Engineer: The target is the DUF2087 domain-containing protein from Actinomycetes: MTTEPNPTEQLPGDPERFLRNGRLEGMPRRWRDKLAVTRYLAARAMPVLLEPFTERELTDRLSELAQDPAGLRRAMVDQGLVQRTRDGAEYWRTERTEYDHP

The starting minibinder is: MKKSKKEIAEIKKLLKRLGVDELVRIAKRTLKRSGNKKLAEVVEPYEKDPEVIKRLLVLIYRMGEDDAYKFVIKEVKKKAAQ

The predicted pose of the binder on its target:
Amino acid sequence: MTTEPNPTEQLPGDPERFLRNGRLEGMPRRWRDKLAVTRYLAARAMPVLLEPFTERELTDRLSELAQDPAGLRRAMVDQGLVQRTRDGAEYWRTERTEYDHP
Amino acid sequence: MKKSKKEIAEIKKLLKRLGVDELVRIAKRTLKRSGNKKLAEVVEPYEKDPEVIKRLLVLIYRMGEDDAYKFVIKEVKKKAAQ
């Protein structure tokens, strides 16, 4: 009998449950859910760590994933998933998530 | 003033000429000069992955925010010429 990894560090269910037709229509109100869905969408929008995007390029990708792409981008920066240049010209993901692909 | 597309393309081309050992060495010295602790943390599990390292070095060069980017271009040009 094999021992499965302990899932408690992820706590809530699949962050996809907050999406409708693959898009986030509103940010969940619970902090843990906000954190999970933001990390999930960051990994989808910016799958390659340290790959830079202009603000426009990133916003265009996020518009496919969220009704409020600027809000999602702001959450990604606020949570420390994404860094940017001082002038805001470029953004990049600096934190791995549990949703990264191989 | 930010780096031009041509300058970025040139450093990417030069980085392709370097082997993994050289890239790792340059990256370690570059990160010591950088004040960006998040970059050091994110690359730690990939310290021998040349694709991650090349992205790191291009990013630091692009940022231009301390002496680290000057070190990157200097070392990359030096080693690519050997």
């Amino acid at each position: 009998m094999t021992t499965e990894p302990n899932p408690t560090e992820q706590l809530p269910g699949d962050p996809e449950r907050f999406l409708r037709n693959g898009r986030l229509e509103g940010m969940p109100r619970r902090w843990r859910d906000k954190l999970a869905v933001t990390r999930y969408l960051a990994a989808r929008a910016m799958p390659v760590l340290l790959e830079p995007f202009t603000e426009r390029e990133l916003t265009d990708r996020l518009s496919e994933l969220a009704q409020d792409p600027a809000g999602l981008r702001r959450a990604m920066v606020d949570q420390g998933l994404v860094q940017r240049t001082r002038d805001g010209a470029e953004y990049w993901r600096t934190e791995r998530t549990e949703y990264d692909h191989p | 003033m930010k780096k031009s597309k041509k300058e970025i393309a040139e450093i990417k081309k030069l980085l392709k000429r370097l082997g993994v050992d050289e890239l790792v060495r340059i990256a370690k010295r570059t990160l010591k000069r950088s004040g960006n602790k998040k970059l050091a943390e994110v690359v730690e599990p990939y310290e021998k992955d040349p694709e991650v390292i090349k992205r790191l070095l291009v990013l630091i060069y692009r940022m231009g925010e301390d002496d680290a980017y000057k070190f990157v271009i200097k070392e990359v040009k030096k080693k690519a010429a050997q």

Analyst: Every structure and outcome here comes from a computed prediction of the interface rather than a measurement.

Engineer: Binder Arg55, in helix 4, rests against target Val48 and Leu50 and hydrogen-bonds to the Leu49 backbone. What does Arg55Met do?

Analyst: It is computed to be unfavorable, and no reliable binding pose emerges. Methionine's side chain cannot donate that hydrogen bond, which may be why.

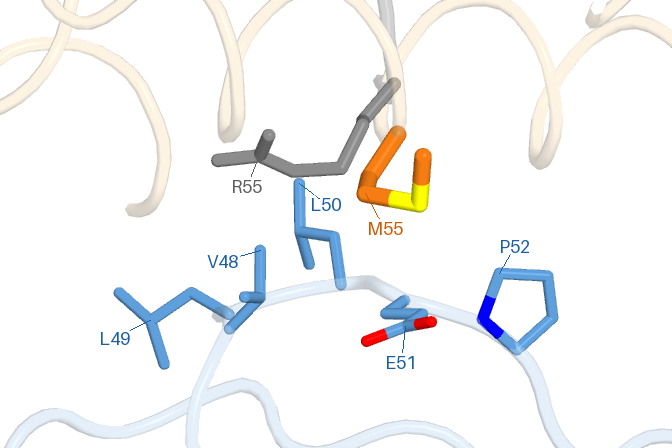
Arg55Met near target Val48, Leu49 and Leu50, with the old side chain gray, the new one orange and target residues blue. The close-ups each come from a single predicted structure, whose polar contacts are dashed; the text counts only contacts that most of the models share.

Engineer: In the same helix, Arg62 touches target Pro52 and forms a salt bridge with Glu90. What about Arg62Val?

Analyst: This mutant is computed to be unfavorable, with an uncertain placement. Short, uncharged valine presumably gives up both reach and charge pairing.

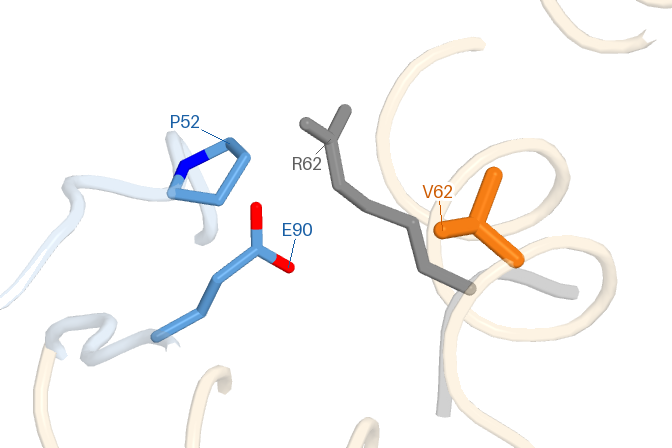
Arg62Val laid onto the earlier pose, beside target Pro52 and Glu90.

Engineer: Binder Leu56, also in helix 4, contacts target Leu50. How does Leu56Trp fare?

Analyst: The computed effect is unfavorable, and the complex is poorly defined. Tryptophan may be too bulky here.

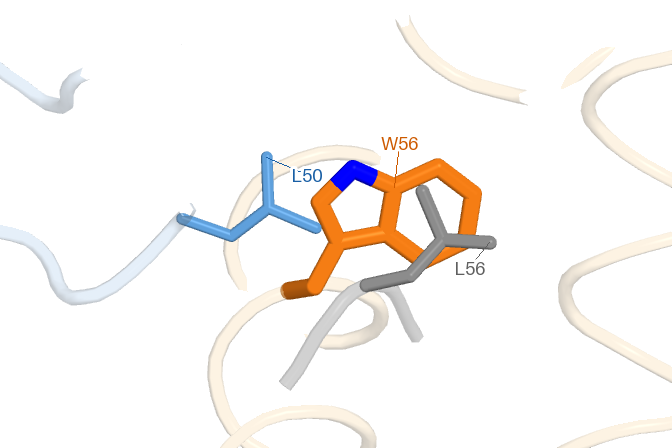
Leu56Trp beside target Leu50.

Engineer: And Leu56Phe, at that same contact?

Analyst: Also computed to be unfavorable, without a dependable pose. Both aromatic replacements are hydrophobic, so leucine's size and shape probably matter.

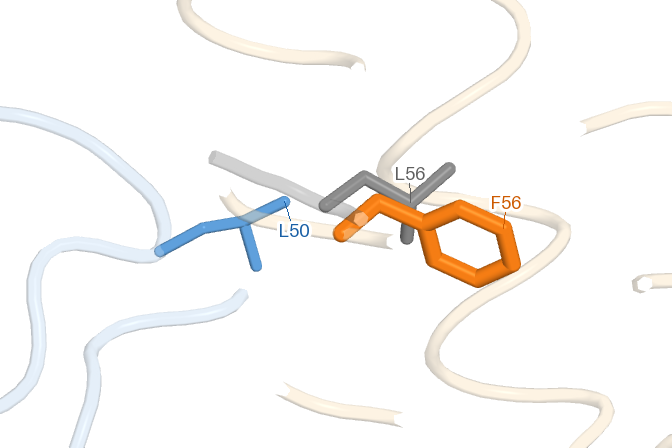
Leu56Phe beside target Leu50.

Engineer: Lys48 sits in a binder loop and has no lasting target contact. What happens with Lys48Gly?

Analyst: It is computed to be favorable and becomes the running best. Glycine makes no steady contact either, so the contacts don't explain the gain.

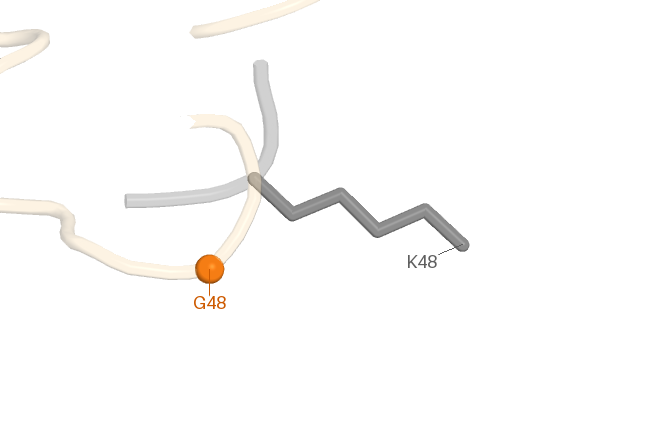
Lys48Gly, with the old binder laid onto the new pose.

Engineer: Binder loop residue Tyr46 now lies against target Leu49 and Arg96 and hydrogen-bonds to the backbones of Thr94 and Arg96. What about Tyr46His?

Analyst: Against the running best, it is computed to be unfavorable. Histidine still touches target Leu49 and hydrogen-bonds to Arg96, but the backbone bonds and the packing against Arg96 disappear, probably because it is shorter.

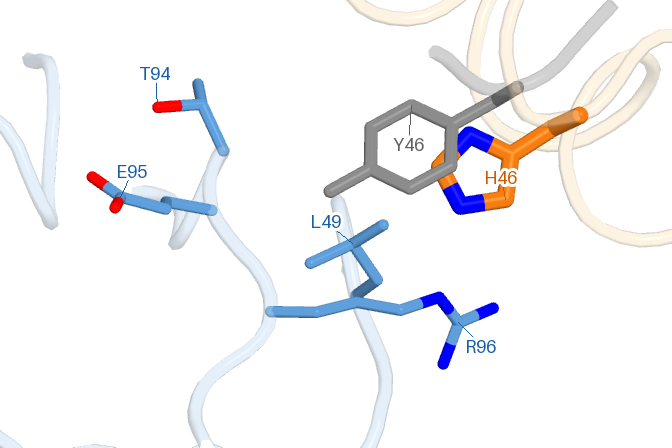
Tyr46His among target Leu49, Thr94 and Arg96.

Engineer: Binder Val52, in helix 4, meets target Leu50. How does Val52Met compare?

Analyst: It is computed to be strongly unfavorable, leaving no trustworthy pose. A longer side chain may crowd a spot that compact valine fits.

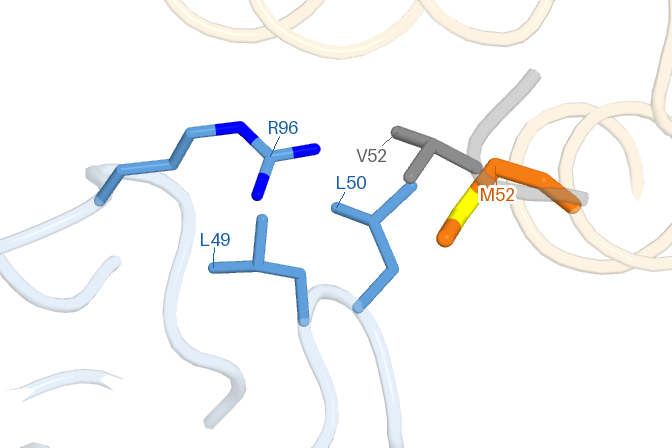
Val52Met near target Leu49, Leu50 and Arg96.

Engineer: Back at binder Tyr46, with its packing on target Leu49 and Arg96 and its backbone bonds, what does Tyr46Phe do?

Analyst: The computed result is strongly unfavorable, and the binder cannot be placed with confidence. Phenylalanine lacks only the hydroxyl. Since histidine can hydrogen-bond and costs less, this position seems to need a polar group as well as a ring.

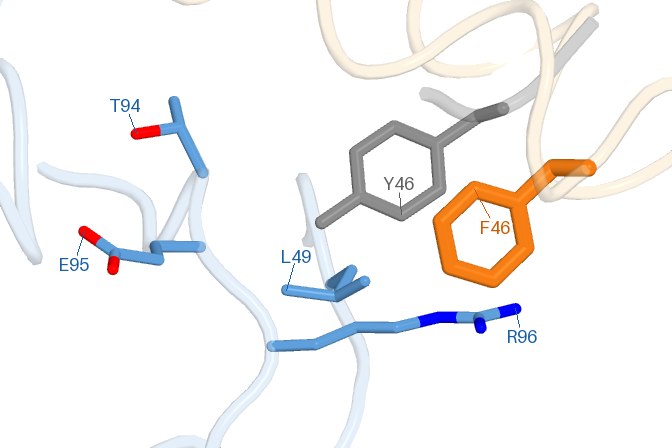
Tyr46Phe among target Leu49, Thr94 and Arg96.

Engineer: Binder Leu39, in helix 3, just grazes target Gln83 and Trp92. What about Leu39Ser?

Analyst: That replacement is computed to be very unfavorable, with no clear docking arrangement. Such light contacts hardly explain it. Leucine may support the binder's own helix packing in a way that small, polar serine cannot.

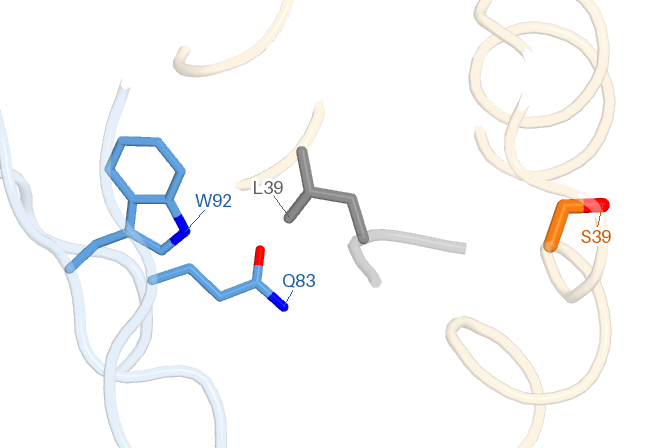
Leu39Ser laid onto the earlier pose, near target Gln83 and Trp92.

Engineer: Binder Leu59, in helix 4, leans on target Trp92. How does Leu59Val do?

Analyst: It is computed to be strongly unfavorable, and its pose is unresolved. Valine is still hydrophobic but may fall short of the tryptophan ring.

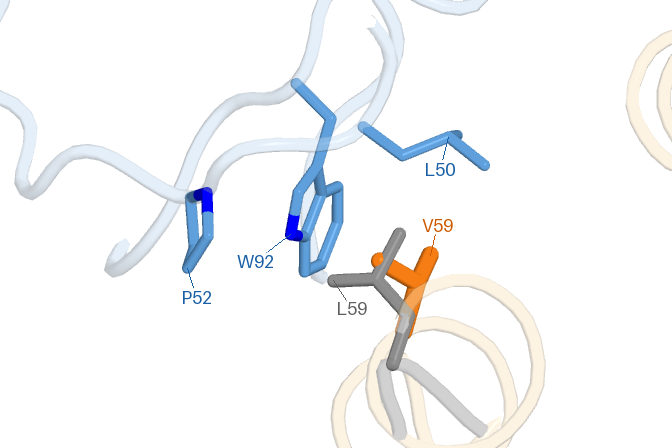
Leu59Val near target Leu50, Pro52 and Trp92.

Engineer: And Leu59Glu, facing the same target Trp92?

Analyst: Again the computed effect is strongly unfavorable, with no reliable pose. Burying a charge is generally costly. Together, these mutants suggest a need for both leucine's reach and its nonpolar character.

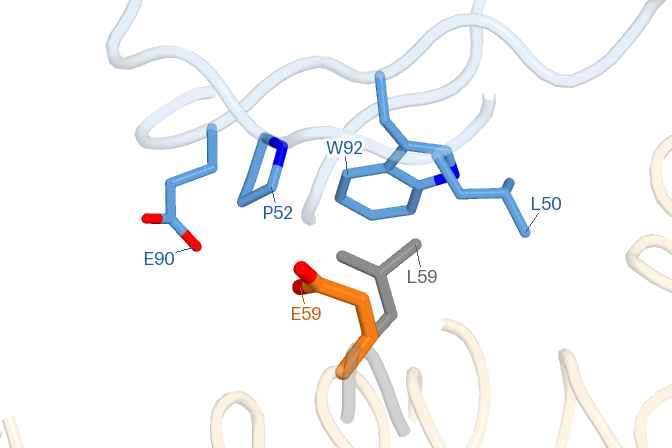
Leu59Glu laid onto the earlier pose, near target Pro52, Glu90 and Trp92.

Engineer: In the running best, Arg55 touches target Val48 and hydrogen-bonds to the Leu49 backbone. What does Arg55Asn give?

Analyst: A mutant computed to be very unfavorable, whose placement is uncertain. Asparagine can donate a hydrogen bond but is short, while methionine is long but has no donor. Arginine probably suits the site by offering both.

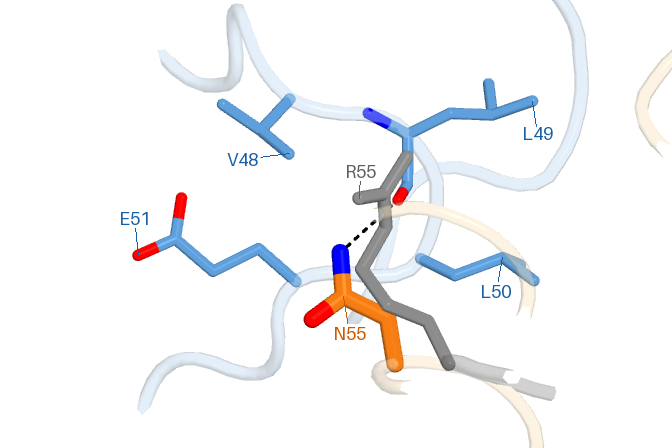
Arg55Asn near target Val48, Leu49 and Leu50.

Engineer: Binder Lys38, in helix 3, lies against target Gln83 and hydrogen-bonds to it through its own backbone. What about Lys38His?

Analyst: It is computed to be strongly unfavorable, and no convincing complex appears. Histidine has the same backbone, so the cause may be its stiffer ring or the loss of positive charge.

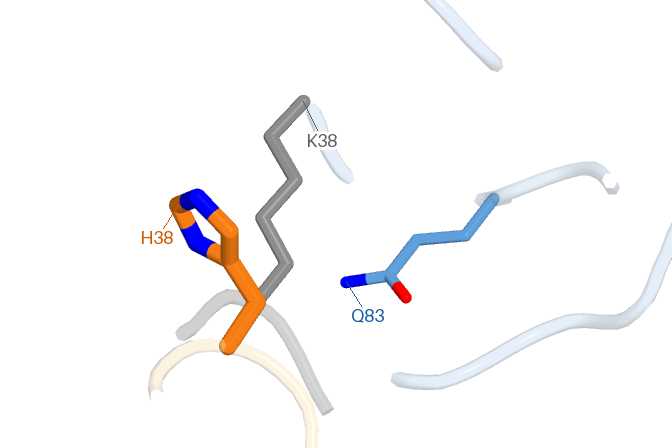
Lys38His beside target Gln83.

Engineer: Binder Met63, in helix 4, contacts target Thr85 and Trp92. How does Met63Ile fare?

Analyst: This one is computed to be strongly favorable and joins Lys48Gly in the running best. Isoleucine touches the same residues, and its branched, less flexible shape may fit them better.

Elsewhere, binder Asn36 gains a hydrogen bond to target Gln83, and binder Lys38 gains one to the target's Gly80 backbone plus a salt bridge with Glu95. Binder Tyr46 loses its bonds to the target's Thr94 and Arg96 backbones, so the benefit may involve a wider adjustment.

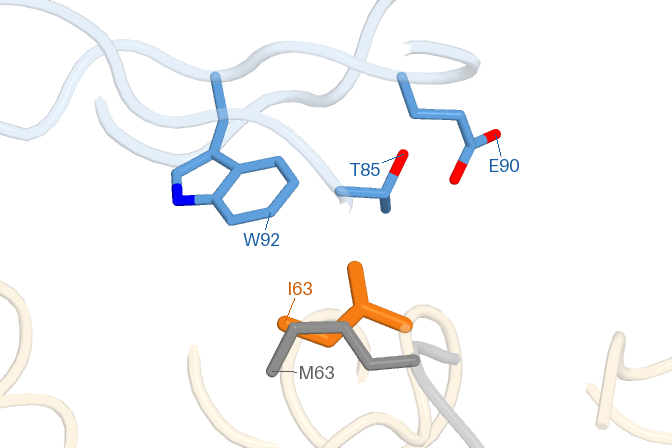
Met63Ile near target Thr85, Glu90 and Trp92.

Engineer: Glu65, in a binder loop, touches target Thr85 and hydrogen-bonds to the Arg86 backbone. What does Glu65Thr do?

Analyst: It is computed to be unfavorable, so glutamate stays. Threonine holds no steady target contact, likely for lack of reach. Binder Asp49 gains a salt bridge with target Arg96, but the bonds just gained by binder Asn36 and Lys38 vanish.

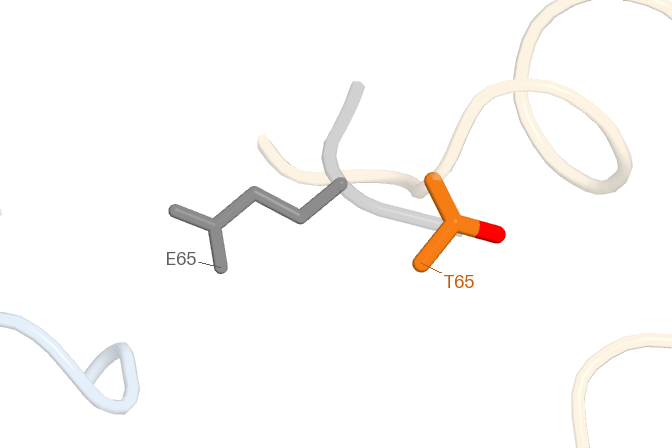
Glu65Thr, with the old binder laid onto the new pose.

Engineer: Binder Thr30, in helix 2, has no persistent contact with the target. What about Thr30Ser?

Analyst: The replacement is computed to be favorable and is carried forward. Serine has no steady contact either. Binder Leu39 now rests on target Trp92, the backbone of binder Lys38 bonds to target Gln83, and binder Tyr46 bonds to the target's Thr94 backbone. Binder Asn36 and Lys38 lose the bonds that arrived with Met63Ile. The effect appears indirect, perhaps a shift in helix packing.

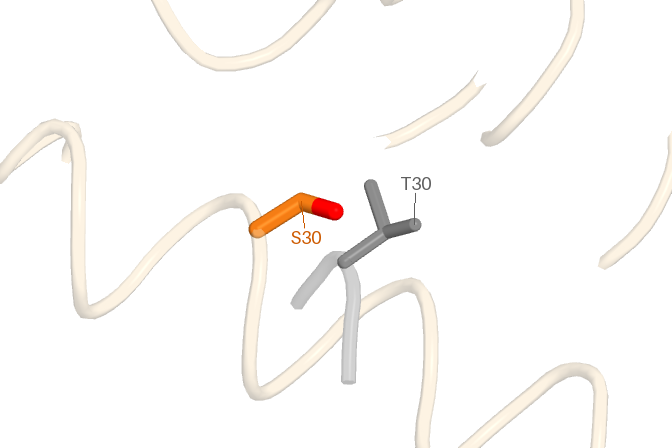
Thr30Ser in the binder.

Engineer: Which design is best overall?

Analyst: Thr30Ser/Lys48Gly/Met63Ile, which is computed to be strongly favorable against the start and has a confidently predicted interface. Its sequence is: MKKSKKEIAEIKKLLKRLGVDELVRIAKRSLKRSGNKKLAEVVEPYEGDPEVIKRLLVLIYRIGEDDAYKFVIKEVKKKAAQ

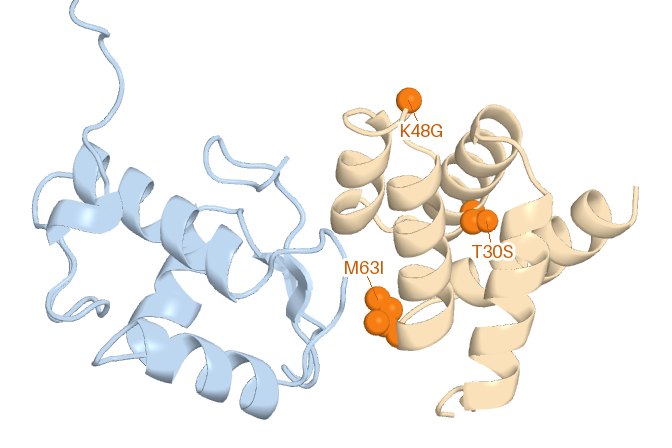
The whole final complex, with the target pale blue, the binder pale orange and Thr30Ser/Lys48Gly/Met63Ile marked by orange spheres.

Engineer: What does this target want from a binder?

Analyst: The predictions favor closely fitted aliphatic side chains in the middle of the interface: binder Val42 and Leu56 on target Leu50, and binder Leu39, Leu59 and Ile63 around target Trp92.

Around these, they favor polar groups with enough reach. Binder Tyr46 hydrogen-bonds to the target backbone at Thr94 and Arg96, binder Arg55 at Leu49, and binder Glu65 at Arg86, although that glutamate also sits near the like charge of target Asp87. Binder Lys38 lies against target Gln83, while binder Arg62 and Asp49 form salt bridges with target Glu90 and Arg96, respectively. Away from direct contact, the predictions prefer Ser30 and Gly48 in the binder.

They disfavor added bulk at binder positions 52 and 56, a shorter or charged residue at 59, serine at 39, histidine at 38, and replacements that shorten or remove the polar reach at 46, 55, 62 and 65.